Our target is a DUF86 domain-containing protein from the Asgard archaea, though the sequence may cover just one domain. The site is a mostly helical surface, where charged side chains lie among hydrophobic ones.

Here is the target: MSDSELKSRVLFLQEALRKLGEIALAKKEDFLAKYTLRDSALRNFQVVIECLTDIGNYMLRRGKQKTPETRAEVFQLLCRAGHLPAELENDLVEMARFRNLHVHTYSAVNLSYMCETLQRRLTFLKKVAALITRVCSSRP

And here is our starting binder, a nanobody: QVQLVESGGGLVRTGGSLRLSCAASGSTYGLLFFKWYRQAPGLQREWIATIYDNGAVRYASSVEGRFTGSRENEETVYLYLNNLEPEDTAVYYCEVEGGWSGKRYWGQGTQVTVSS

Numbering runs sequentially along each chain, rather than by an antibody scheme. Every structure and every effect of a mutation comes from a prediction, with nothing measured.

At the outset, the binder's CDR1 lies near target Glu87 and Leu88, CDR2 reaches Thr123, and CDR3 sits by Asp91 and Arg120. Each step mutates the best design so far, which we'll call the reference.

## Step 1: K103R

Per the model, K103R in CDR3 probably leaves affinity about where it was. The binder's Lys103 has no steady contact, and arginine only grazes target Asn90. The charge is unchanged and the extra reach finds little, so we keep the starting reference.

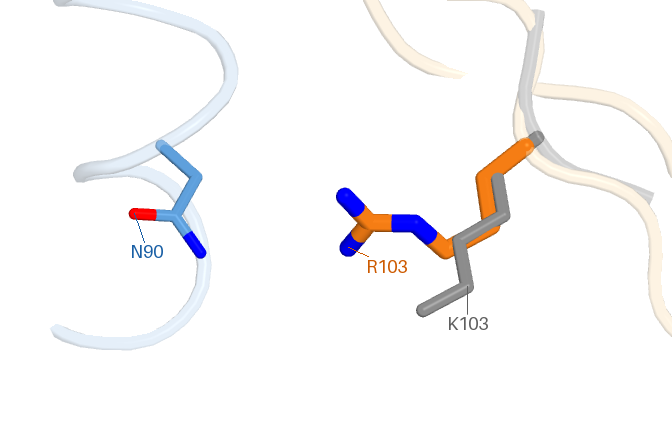
K103R beside target Asn90, with the old side chain gray, the new one orange and target residues blue. Dashes in these pictures mark polar contacts in a single prediction; only those that persist from model to model count as bonds in the text.

## Step 2: N54D

For N54D in CDR2, the predicted consequence is a loss of binding. Neither asparagine nor aspartate holds a contact with the target here. The added negative charge may matter, but the contacts don't explain the result.

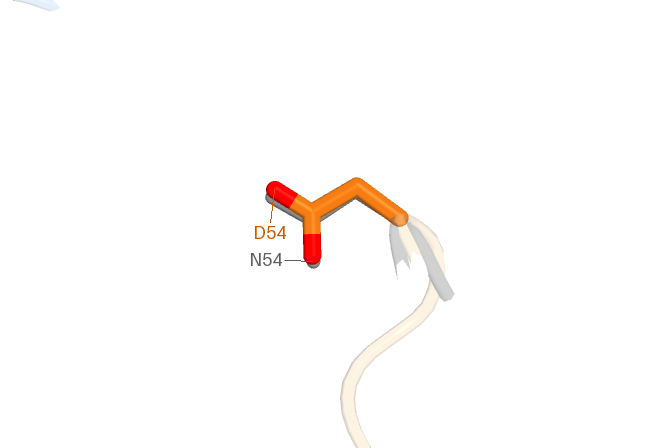
N54D, with the old binder laid onto the new pose and no target residue near enough to draw.

## Step 3: W100D

W100D, in CDR3, sends predicted binding sharply downward. The binder's Trp100 packs into a pocket that includes target Phe45, Ile49, Met95, Phe98, Phe124 and Leu125, while its backbone hydrogen-bonds to Asp91, Arg120 and Arg121. With aspartate, the model cannot place the binder confidently. A small, charged group presumably neither fills that oily pocket nor tolerates burial there.

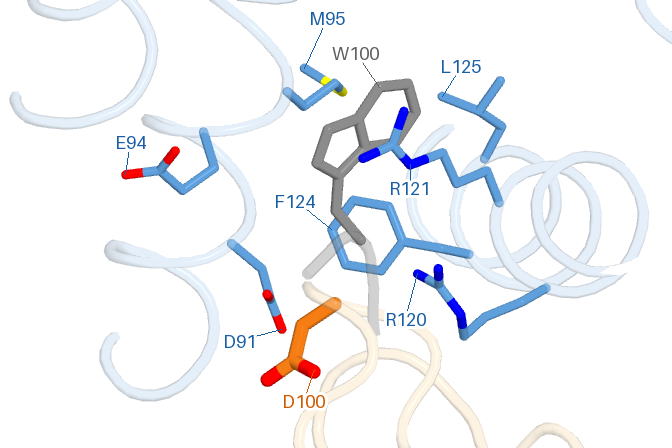
W100D laid onto the earlier pose, among target Asp91, Met95, Arg121, Phe124 and Leu125.

## Step 4: Y29A, R58K and K103R

Together, Y29A, R58K and K103R probably boost affinity, according to the model. In CDR1, Tyr29 packs against target Pro85, Glu87, Leu88 and Leu131. Alanine keeps Glu87 and Leu88 and adds backbone hydrogen bonds to Glu87 and Lys127. Binder position 58, in CDR2, has no steady contact either way, and Arg103 brushes target Asp91.

Nearby, binder Leu31 gains a backbone bond to Lys127 and Leu32 meets Phe124, while some hydrogen bonds to Thr123, Arg120 and Arg121 disappear. Perhaps removing the ring lets CDR1 settle closer, but we can't credit any single mutation. All three go into the new reference.

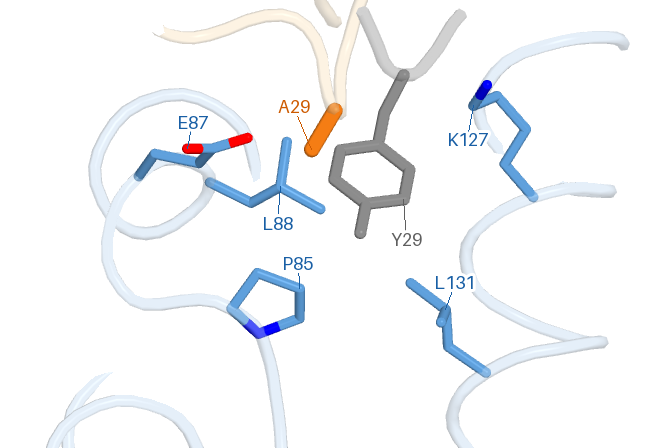
Y29A with target Pro85, Glu87, Leu88, Lys127 and Leu131.

## Step 5: Y52L

With Y52L in CDR2, the computed result is a large loss of binding. Tyr52 rests against target Gln119, and leucine loses that contact. Binder Ala29 and Leu31 also lose their backbone bonds to Glu87 and Lys127, although CDR3 regains bonds to Arg120 and Arg121. The aromatic ring may help set the angle of the whole binder.

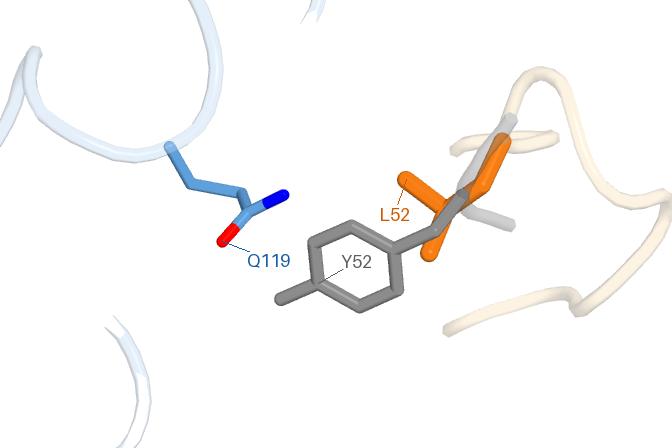
Y52L beside target Gln119.

## Step 6: G99N

G99N takes predicted binding steeply down. The binder's Gly99, just before the tryptophan, only skims target Asp91, Arg120 and Phe124, yet asparagine leaves no reliable model of the complex. There may be no room for a side chain, or the loop may need a backbone shape that favors glycine.

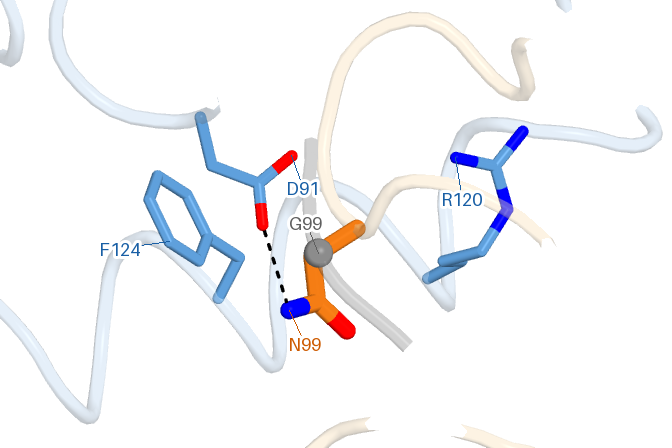
G99N among target Asp91, Arg120 and Phe124.

## Step 7: W100F

The model suggests that W100F lowers affinity. Phenylalanine still packs against target Glu94, Met95, Phe98, Arg121 and Phe124, but it loses Leu125 and Asp91, along with tryptophan's backbone bonds to Asp91 and Arg120. Binder Leu31 also lets go of Lys127. An aromatic ring does less harm than aspartate, but the pocket seems to want tryptophan's full size.

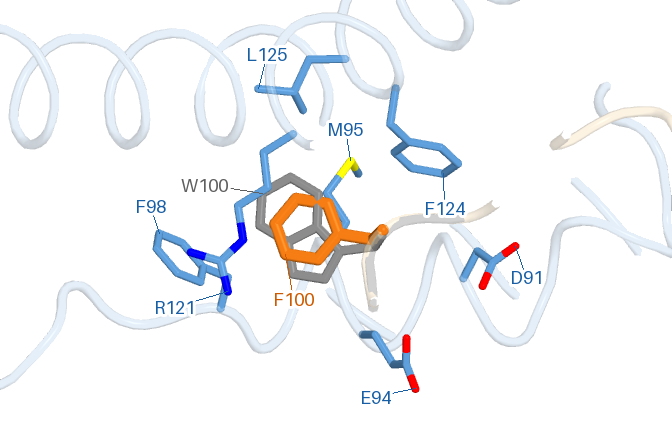
W100F among target Asp91, Glu94, Met95, Phe98, Arg121, Phe124 and Leu125.

## Step 8: G99T

For G99T, the predicted effect on complex formation is a heavy loss. Glycine's light touch on target Asp91, Arg120 and Phe124 gives way to an uncertain placement of the binder. Threonine branches right beside the backbone, so either crowding or loop strain could be responsible.

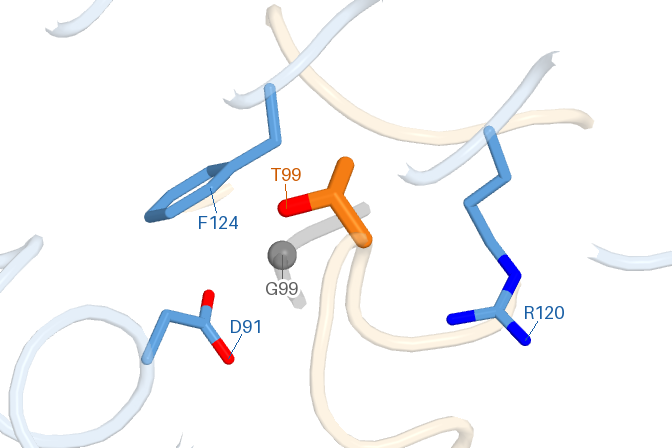
G99T with target Asp91, Arg120 and Phe124.

## Step 9: L32Y, D53N and S101T

Combine L32Y, D53N and S101T, and predicted binding falls a long way. In the reference, binder Leu32 in CDR1 packs against target Arg120, Thr123 and Phe124. Asp53 in CDR2 rests on Thr123, and Ser101 in CDR3 hydrogen-bonds to Glu94. The variant has no convincing docked arrangement. We have added bulk and removed a charge across three loops, so we can't assign the blame.

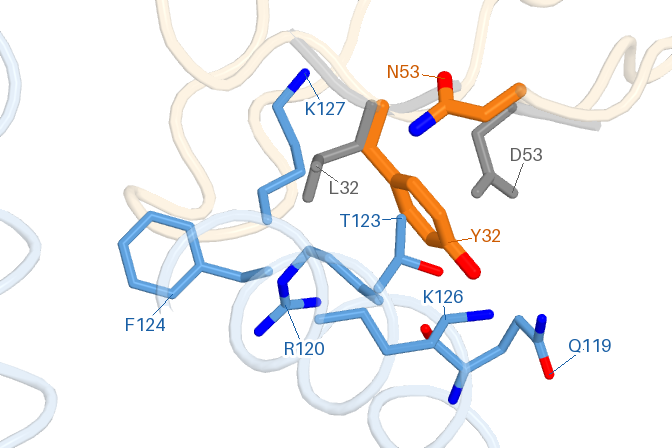
L32Y and D53N laid onto the earlier pose, near target Arg120, Thr123, Phe124, Lys126 and Lys127.

## Step 10: A29S

Per the model, A29S probably weakens binding. Serine keeps the backbone bond to target Lys127 and still packs on Glu87, but it bonds to Glu87 through its side chain instead of its backbone, and it loses Leu88. Alanine's plain methyl group seems to suit that hydrophobic neighbor better than a hydroxyl does.

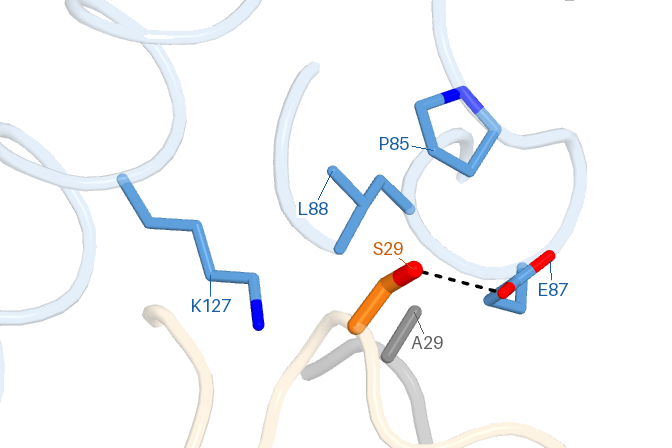
A29S with target Pro85, Glu87, Leu88 and Lys127.

## Step 11: G99A

G99A brings a large predicted loss of binding. Alanine adds only a methyl group where glycine skims target Asp91, Arg120 and Phe124, and again the model finds no trustworthy complex. Since asparagine, threonine and alanine fare alike, the likely problem is having any side chain here.

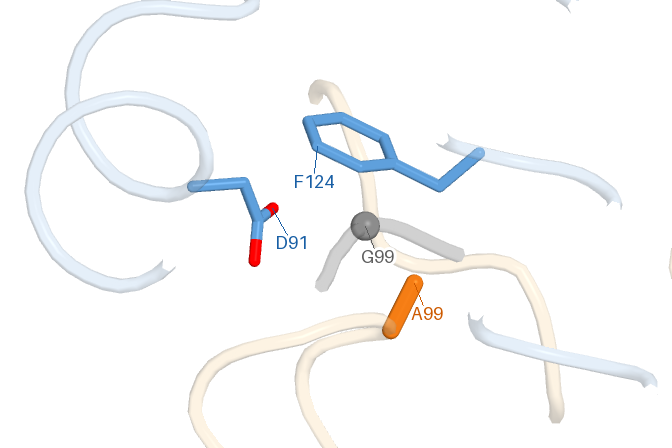
G99A beside target Asp91 and Phe124.

## Step 12: S27R

S27R, in CDR1, moves predicted binding in no clear direction. Serine packs against target Glu87, and so does arginine, without forming the salt bridge you might expect. The position seems to have room to spare, and the reference keeps its serine.

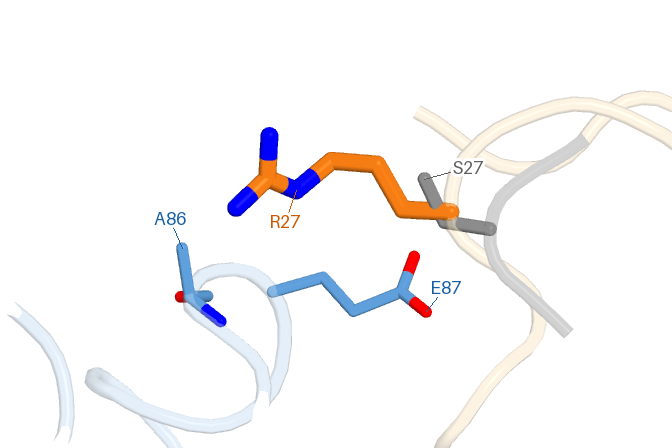
S27R near target Ala86 and Glu87.

## Step 13: T28R

The model indicates that T28R cuts affinity severely. Binder Thr28 hardly meets target Glu87, whereas arginine makes a salt bridge to Asp91, and CDR3 picks up contacts too. But binder Ala29 loses its hold on Glu87 and its bond to Lys127. Reaching Asp91 may pull CDR1 out of place, at a cost the salt bridge doesn't repay.

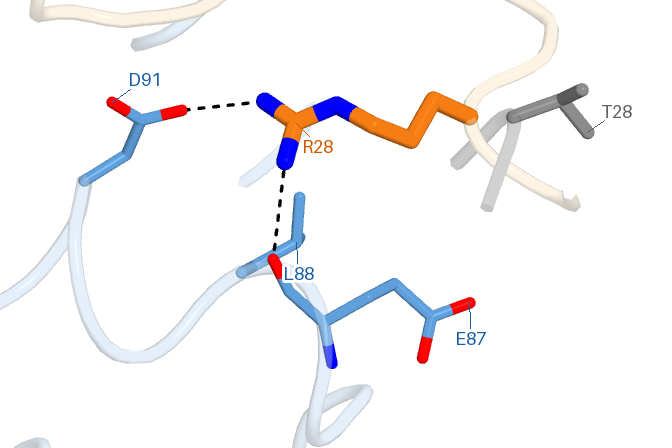
T28R with target Glu87, Leu88 and Asp91.

## Step 14: L31F

For L31F in CDR1, the computed consequence is weaker binding. Leu31 offers a backbone bond to target Lys127, and phenylalanine trades it for packing against Leu88, Phe124, Lys127 and Leu131. Binder Ser27 and Gly30 pick up hydrogen bonds, but Ala29 comes away from Glu87. Again, the new contacts appear to come at the expense of CDR1's seating.

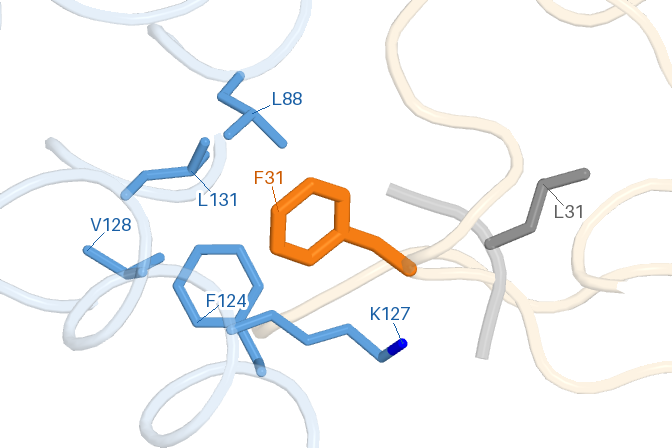
L31F among target Leu88, Phe124, Lys127, Val128 and Leu131.

## Step 15: L32K

With L32K, predicted binding drops dramatically. Leucine packs against target Arg120, Thr123 and Phe124, and with lysine the binder has no dependable position. We have probably spoiled a hydrophobic contact while putting positive charge near target Arg120, Arg121 and Lys127.

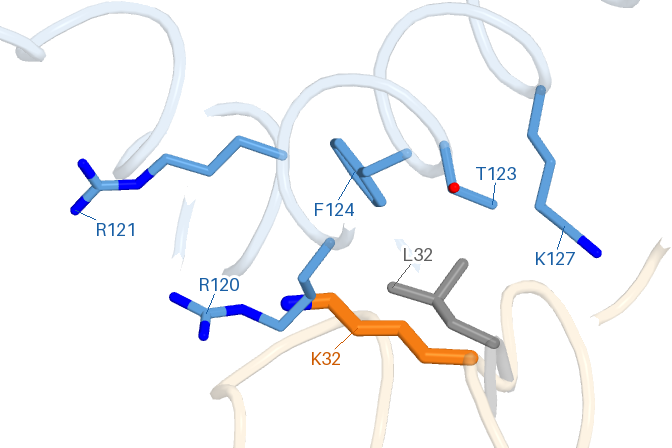
L32K laid onto the earlier pose, among target Arg120, Arg121, Thr123, Phe124 and Lys127.

## Step 16: G98V

According to the model, G98V in CDR3 probably raises affinity. Neither glycine nor valine steadily contacts the target, so the effect looks indirect. Binder Asp53 gains a salt bridge to target Lys126, while Ala29 loses its bond to Lys127, and Glu97 and Trp100 lose contacts with Arg120. Valine may stiffen the loop, though the contacts don't settle that. This becomes the reference.

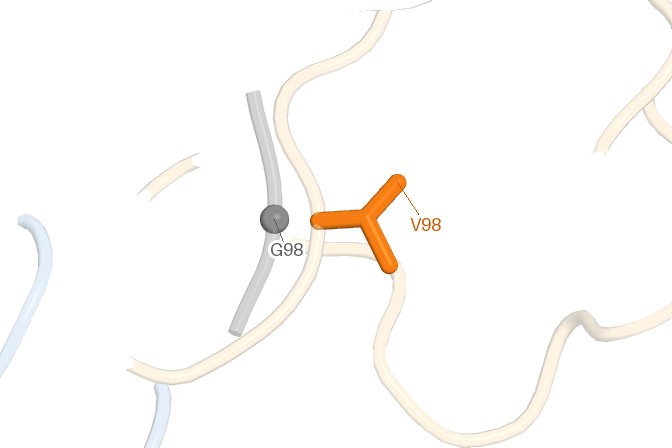
G98V, with no target residue close enough to draw.

## What this target wants

Our best design carries Y29A, R58K, G98V and K103R. Its predicted binding is far better than at the start, and its interface is modelled with confidence.

Here is its sequence: QVQLVESGGGLVRTGGSLRLSCAASGSTAGLLFFKWYRQAPGLQREWIATIYDNGAVKYASSVEGRFTGSRENEETVYLYLNNLEPEDTAVYYCEVEVGWSGRRYWGQGTQVTVSS

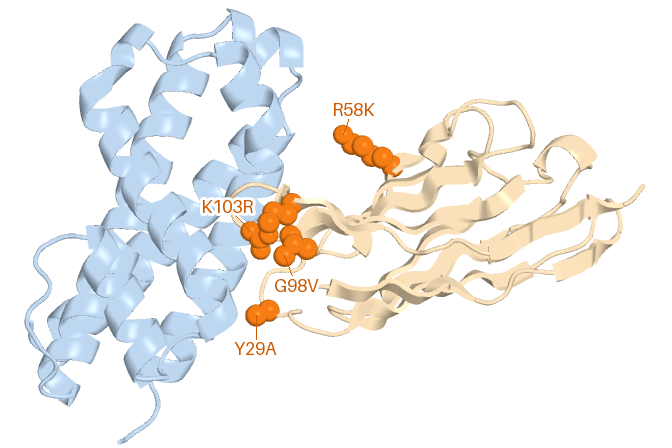
The final complex, with the target pale blue, the binder pale orange and the side chains that differ from the start as orange spheres.

So what do the predictions favor? First, tryptophan at binder position 100, filling the pocket of target Met95, Phe98, Phe124 and Leu125, with glycine just before it. Valine is welcome at 98.

Next, they favor a closely seated CDR1. That means a small, nonpolar residue at 29 against target Pro85, Glu87 and Leu88, backbone bonds to Glu87 and Lys127, and leucines at 31 and 32. Binder Leu32 and Phe33 pack around target Arg120 and Thr123. Keep Tyr52 as well, although it isn't among the final model's main contacts.

Around this core, the final model pairs charges: binder Asp53 with target Lys126, framework Glu74 with Lys127, and Arg103 with Asp91. No step isolates the value of these bridges.

Finally, the predictions argue against any side chain at binder position 99, a smaller or charged residue at 100, lysine at 32 and aspartate at 54. They also discourage extra bulk at 28 or 31, where attractive new contacts come with a loosened hold on target Glu87.